# Reshaping a nanobody against a helix-turn-helix protein

A glycine just ahead of a short helix marks this site on a helix-turn-helix domain-containing protein from Actinomycetes. Having no side chain, it leaves the backbone open to a partner, here a nanobody of 121 residues. All structures and binding changes described below were computed, not measured.

Target sequence: MNPDAERFTTLTLDEVAALPAVVDLMTAARALGIGRTTAYGLARNDDFPCPLLRVGGEYRVPTTGLLRALGIDPSIR

Starting nanobody: EVQLLESGGGEVQPGGSLRLSCAASGFTFSTYNMHWYRQAPGKQREWVSTINYFGFTVYASSVKGRFTISRDNAKNTLYLQMSSLRAEDTAVYYCAKNLGPDDVDDDNLYWGQGTLVTVKP

Folding the sequences together gives this model.
């Protein structure tokens, strides 16, 4: 039995546009099209492609910075 | 049948440039996130760059500013433009795709056969 066979998928552009103001690292990674190992590696090396906050040992990603990095026009809201 | 066929590798002097290509077939190329990895002799395979399905790019710090990933969805081809090459860039370079469309799992990738890049002093 493989109970952990869940897949991580890239978010659609519509899903990215509907994200809350701040998301966790893996939600940002799904929007960027990168996996967990890559995302945490970039975060640890201060190479993440958009603004990143550390809150209580967790990474948090402001959605406005994520949208700008993806080239998505935030004015569509 | 899925195929990823890399080409463009070869020998180059330090500071030189090469362009790698990966011809893709057997799947809907435009819906997949695509990646380049490399493996130097005696080392583990390492991530180089990713281009997502709508064209966003991201790079490992060791290659940022020197390598450019791109895709041509009309030709089903992934590219890696390499410049300012260094001895430490010597490796077999692999084109990789996720197993499913929109999939971001980097533990299970479909790999090409690889193309050798040698940067000689």
């Amino acid at each position: 039995m493989n109970p952990d066979a869940e897949r991580f998928t890239t978010l659609t552009l519509d899903e990215v546009a509907a994200l809350p103001a701040v998301v966790d690292l893996m939600t940002a990674a799904r929007a960027l099209g990168i996996g967990r190992t890559t995302a945490y590696g970039l975060a640890r090396n201060d190479d993440f492609p958009c603004p990143l906050l550390r809150v209580g040992g967790e990474y948090r990603v402001p959605t406005t910075g994520l949208l700008r990095a993806l080239g998505i026009d935030p004015s569509i809201r | 049948e899925v195929q990823l066929l890399e080409s463009g590798g070869g020998e180059v002097q330090p500071g030189g440039s090469l362009r790698l290509s990966c011809a893709a077939s057997g799947f809907t190329f435009s819906t997949y996130n695509m990646h380049w990895y490399r493996q130097a002799p005696g080392k583990q395979r390492e991530w180089v760059s990713t281009i997502n399905y709508f064209g966003f790019t991201v790079y490992a710090s060791s290659v940022k500013g020197r390598f450019t990933i791109s895709r041509d969805n009309a030709k089903n081809t992934l590219y890696l433009q390499m410049s300012s090459l260094r001895a430490e860039d010597t490796a077999v370079y692999y084109c990789a795709k996720n197993l499913g469309p929109d999939d971001v799992d980097d533990d299970n990738l479909y790999w090409g056969q690889g193309t050798l890049v040698t940067v000689k002093p």

Numbering runs sequentially along each chain rather than by an antibody scheme, and residues belong to the binder unless assigned to the target. At the start, CDR3 lay between target F8 to T10 and the glycine, target G35, while CDR2 covered a leucine-rich patch including target L13, L32 and L70.

1. The CDR2 variant N52R with F56L looked like a better binder than the starting design in the prediction. N52 had hydrogen-bonded to the backbone of target L32, whereas the longer arginine reached target T10 and the backbone of L11 and A31. The nanobody shifted, and L56 met target I72 in place of the ring's broader patch. Both swaps entered the running best.

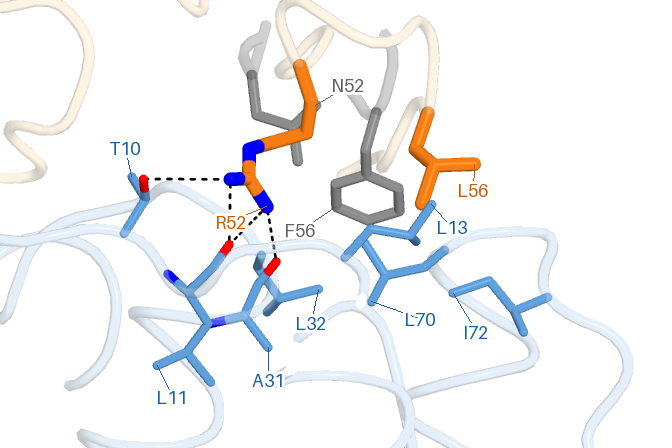
N52R and F56L near target T10, L11, A31, L32 and I72, with old side chains gray, new ones orange and target residues blue. Here and below, any dashes link polar atoms that lie close in one sampled model; the description keeps to bonds found in a majority of the models.

2. With T31S in CDR1 and V104I in CDR3, predicted affinity was similar to that of the running best. Position 31 made no lasting contact in either form. Isoleucine kept valine's backbone hydrogen bonds to target F8 and G35 and added packing against I34 and G35, without evident net benefit. Neither swap was kept.

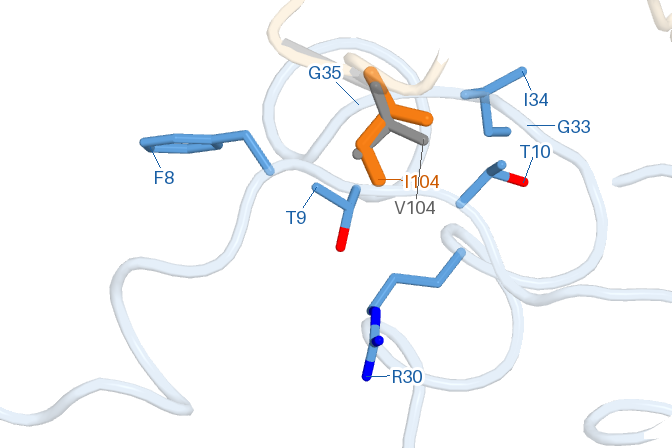
V104I among target F8 to T10, R30 and G33 to G35.

3. R52N in CDR2 with V104I in CDR3 was predicted to disfavor binding. Asparagine only grazed target T10 and gave up the backbone bonds to target L11 and A31. Since I104 preserved valine's contacts, losing the arginine was the likelier cause. The pair was dropped.

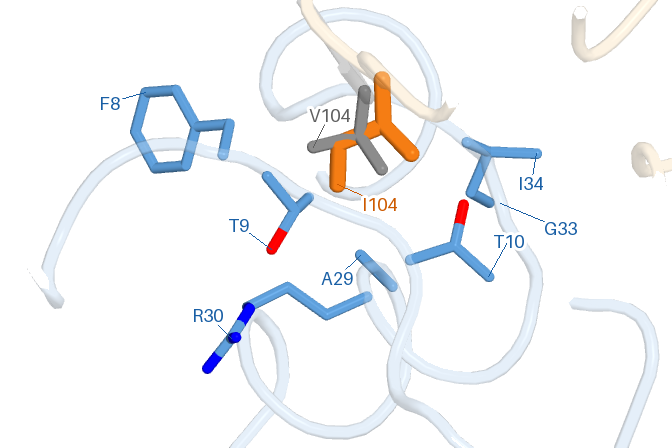
V104I beside target F8 to T10, R30 and I34.

4. L56F in CDR2 with L99D in CDR3 was expected to make the nanobody a looser binder than the running best. Phenylalanine touched more of the target, adding L13 and L70 to I72, and position 99 had no steady partner before or after. The contacts did not explain the decline, and the running best stood.

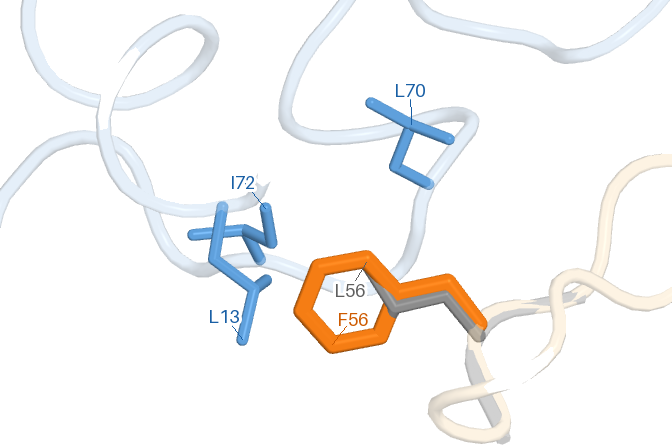
L56F with target L13, L70 and I72.

5. The CDR2 variant R52T with T57I looked like a far worse binder in the model and was discarded. It could not be placed reliably, so its contacts were unknown. Threonine was probably too short to replace arginine's bonds, although the change at 57, formerly skimming target A69 and L70, may have contributed.

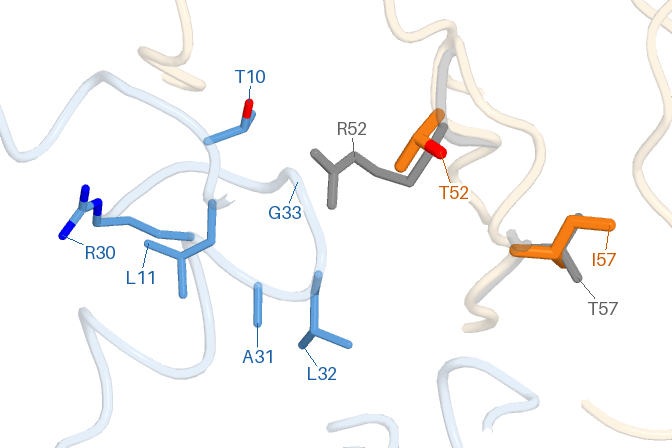
R52T and T57I laid onto the earlier design's pose, near target T10, L11 and R30 to G33.

6. With Y53R in CDR2 and V104I in CDR3, predicted affinity was higher, giving a new running best. Neither residue at 53 held a steady contact. I104 again added packing against target I34 and G35, while L56 gained target L13 and L70, and R52 traded its bond to target T10 for contact with L32. The neutral result of round 2 suggested an indirect contribution from Y53R, but neither swap was tested alone.

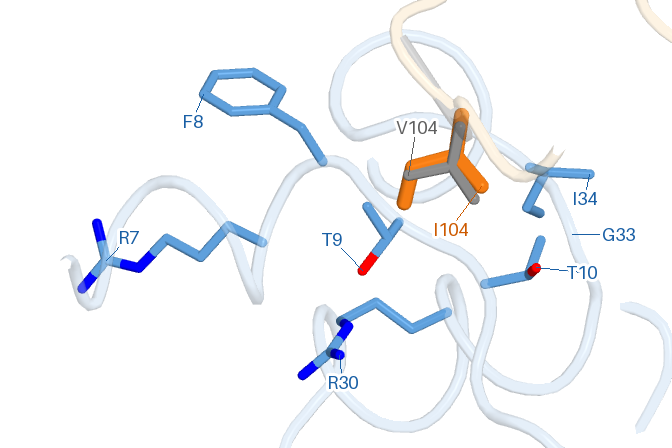
V104I amid target R7 to T10, R30, G33 and I34.

7. L56F alone, within CDR2, was computed to disfavor binding. The ring kept target L13 and I72 but lost L70, and R52 came away from target L32. Leucine's smaller, branched side chain apparently fitted this hydrophobic patch better, consistent with rounds 1 and 4, and it stayed.

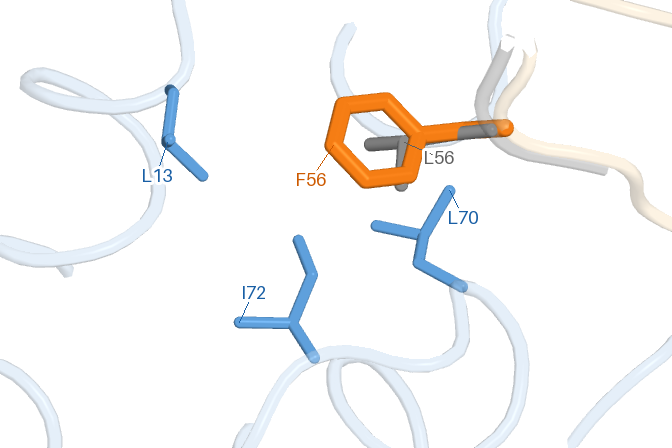
L56F beside target L13, L70 and I72.

8. I104V with D106P, both in CDR3, was predicted to make the nanobody a much looser binder, and the pair was rejected. No dependable complex emerged. D106 had hydrogen-bonded to the backbone of target T37 and T38 and to the T38 side chain. Proline cannot make such side-chain bonds and also constrains the loop, so it was the stronger suspect, valine having been tolerated earlier.

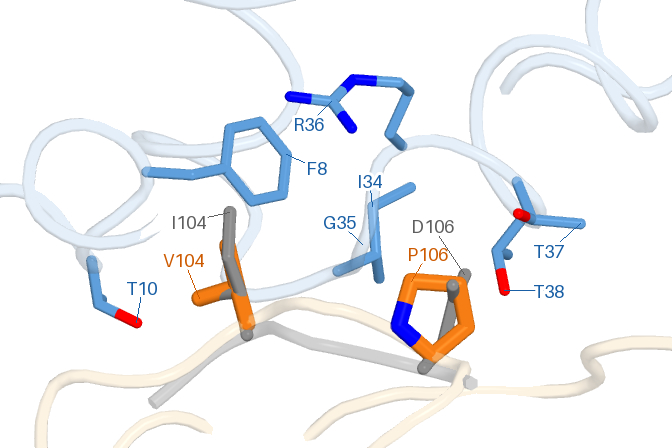
I104V and D106P with target F8, T10 and I34 to T38.

9. The variant with N33S in CDR1 and D105Y in CDR3 looked like a worse binder in the prediction and was set aside. Serine lost asparagine's faint contact with target T10 and G33, while tyrosine, like aspartate, merely brushed target F8. R52 also left target L32. These small changes offered no firm explanation.

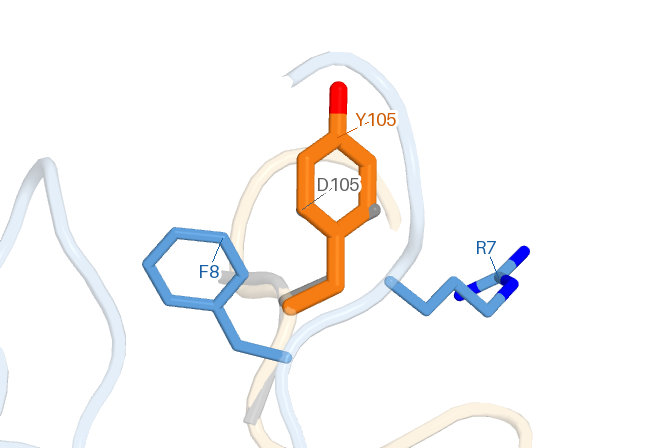
D105Y near target R7 and F8.

10. With R52G in CDR2 and D103S in CDR3, predicted affinity was far lower, and neither swap survived. Glycine abandoned arginine's contacts with target L11, A31 and L32, and framework S61 and S62 lost bonds to target D47. Position 103 stayed at the fringe of target F8, so the missing arginine probably mattered more.

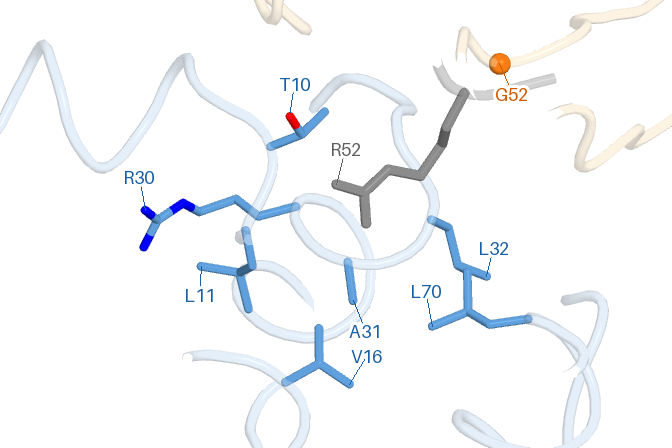
R52G facing target T10, L11, A31 and L32.

11. D106Q alone, within CDR3, was predicted to strongly disfavor binding. Glutamine still bonded to target T38 but lost the backbone of T37 and T38, and neighboring D107 lost its bond to target T37. Backbone NH groups exposed at the start of a helix suit a short, negatively charged side chain, which the longer, neutral glutamine apparently could not imitate. Aspartate remained.

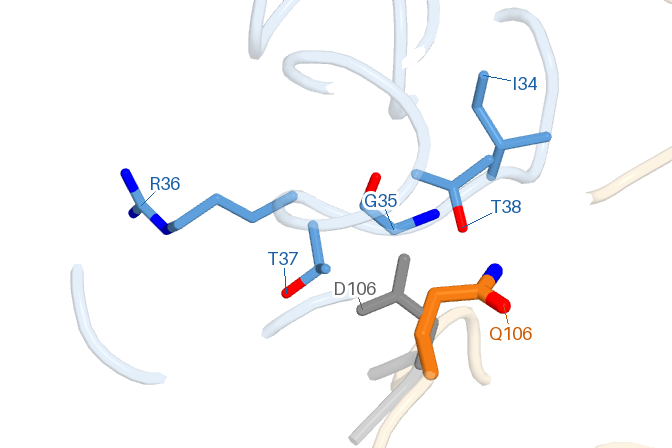
D106Q against target I34 to T38.

12. D106Y was expected to make the nanobody a far looser binder than the running best, which stayed unchanged. The variant's placement was too uncertain to assign contacts. A bulky, uncharged ring presumably could not take over aspartate's role at the start of the target helix.

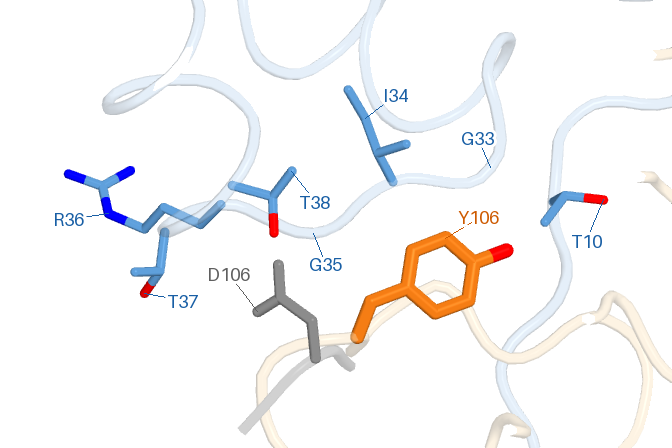
D106Y with target T10 and G33 to T38.

13. The variant with H35Q in CDR1 and I104M in CDR3 looked like a far worse binder in the model and was dropped. Methionine still touched target T9, T10 and R30 and added A29, but the backbone bonds to target F8 and G35 disappeared. Valine and isoleucine branch close to the backbone and may have held the loop in shape. Q35 also lost histidine's slight contact with target G33, so blame could not be divided.

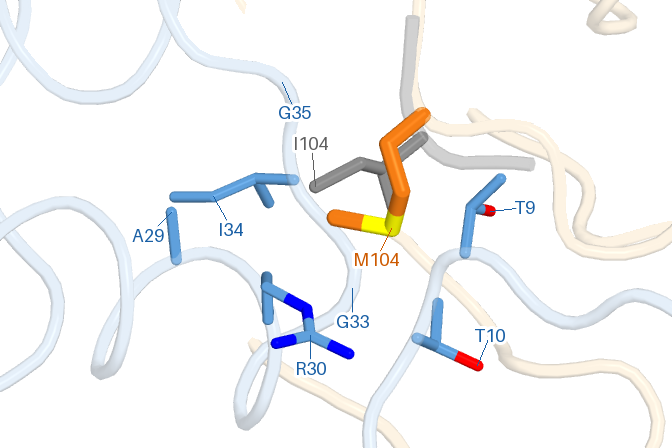
I104M among target T9, T10, A29, R30 and G35.

14. With F54E alone in CDR2, predicted affinity was far higher, and the variant became the running best. Phenylalanine by then had no steady partner, whereas glutamate rested against target L13. V58 also moved from target P49 to L70. Replacing an idle hydrophobic ring with a side chain that can pack through its stem and keep its charge in water may have helped, though the contacts hardly explained so large a gain.

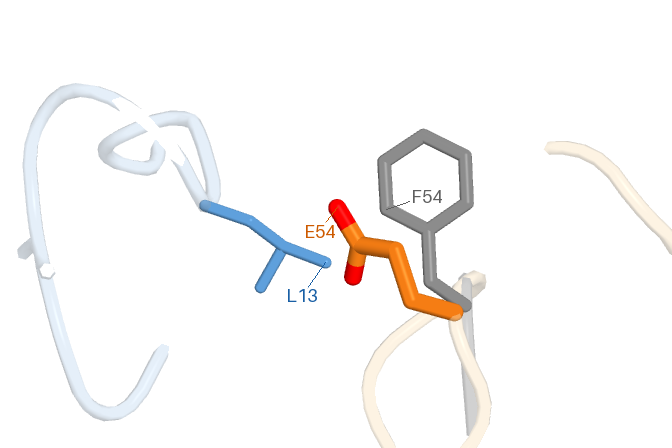
F54E beside target L13.

15. E54D in CDR2 with D105N in CDR3 had a neutral influence on predicted binding and was not carried forward. The shorter aspartate only skimmed target L13, and N105 lightly met target F8. This suggested that charge or polarity at 54 mattered more than close packing.

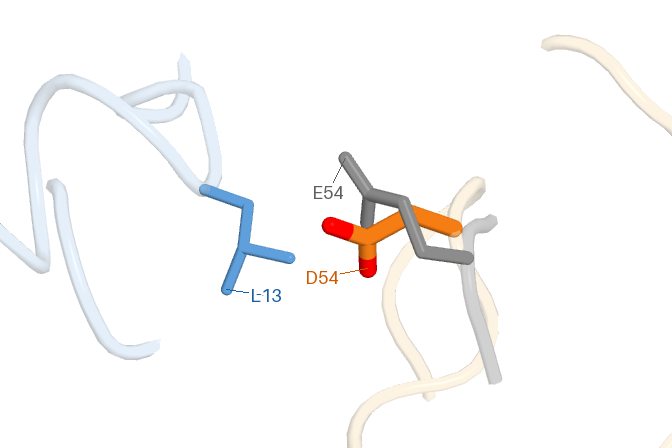
E54D beside target L13.

16. R52V with E54L, both in CDR2, was computed to make the nanobody a much looser binder. Valine could not supply arginine's bonds to the backbone of target L11 and A31, and leucine scarcely reached target L70. The nanobody shifted, and framework Y37 lost its bond to target T38. Either swap could have contributed, and both were discarded.

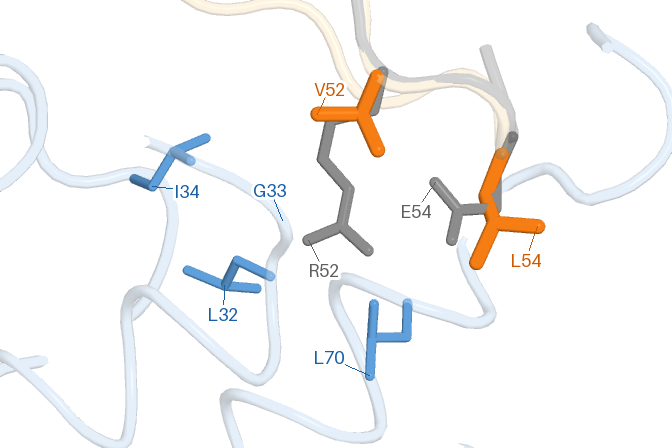
R52V and E54L near target L32 to I34 and L70, with the old binder laid onto the new pose.

17. The CDR3 variant D106N with D107P looked like a worse binder in the prediction and was not kept. Neither new residue held a lasting contact, erasing the bonds from D106 to target G35, T37 and T38 and from D107 to target T37. Lost negative charge, a loop distorted by proline, or both may have been responsible.

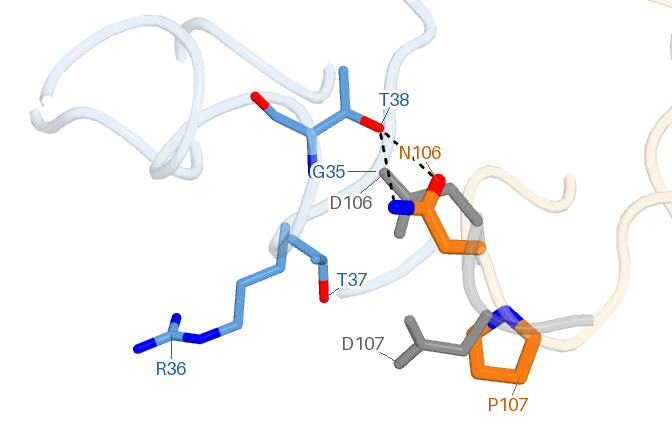
D106N and D107P near target G35 to T38.

The best design overall came from round 14 and carried N52R, Y53R, F54E, F56L and V104I. It was predicted to bind far better than the start, through a confidently modelled interface.

Final nanobody: EVQLLESGGGEVQPGGSLRLSCAASGFTFSTYNMHWYRQAPGKQREWVSTIRREGLTVYASSVKGRFTISRDNAKNTLYLQMSSLRAEDTAVYYCAKNLGPDDIDDDNLYWGQGTLVTVKP

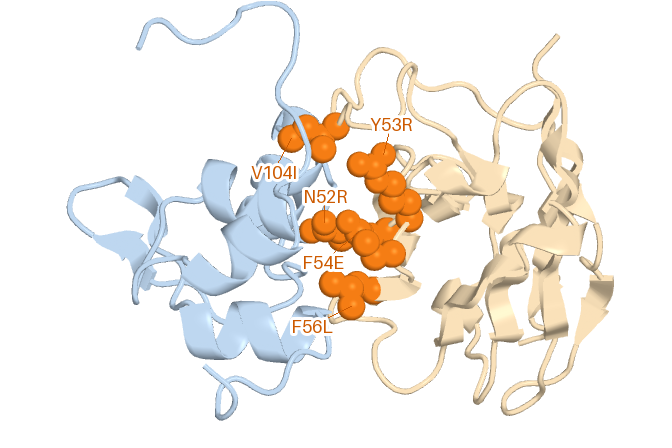
The whole final complex, with the target pale blue, the binder pale orange and side chains that differ from the start as orange spheres.

Against this target, the predictions favored a binder that satisfies exposed backbone. That meant arginine at 52 reaching target L11 and A31, isoleucine or valine at 104 pairing with target F8 and G35, and aspartate at 106 capping the helix at target T37 and T38. Beside the target's leucine patch, they favored leucine at 56 and an acidic residue at 54, while arginine at 53 had no established role. Supporting contacts came from D102 on target T10 and from framework Y37, W47, S61 and S62 around target T38, L42 and D47. The predictions argued against phenylalanine at 54 or 56 and against replacing D106. On the less direct evidence of paired swaps, they also disfavored short side chains at 52, methionine at 104 and proline at 106 or 107.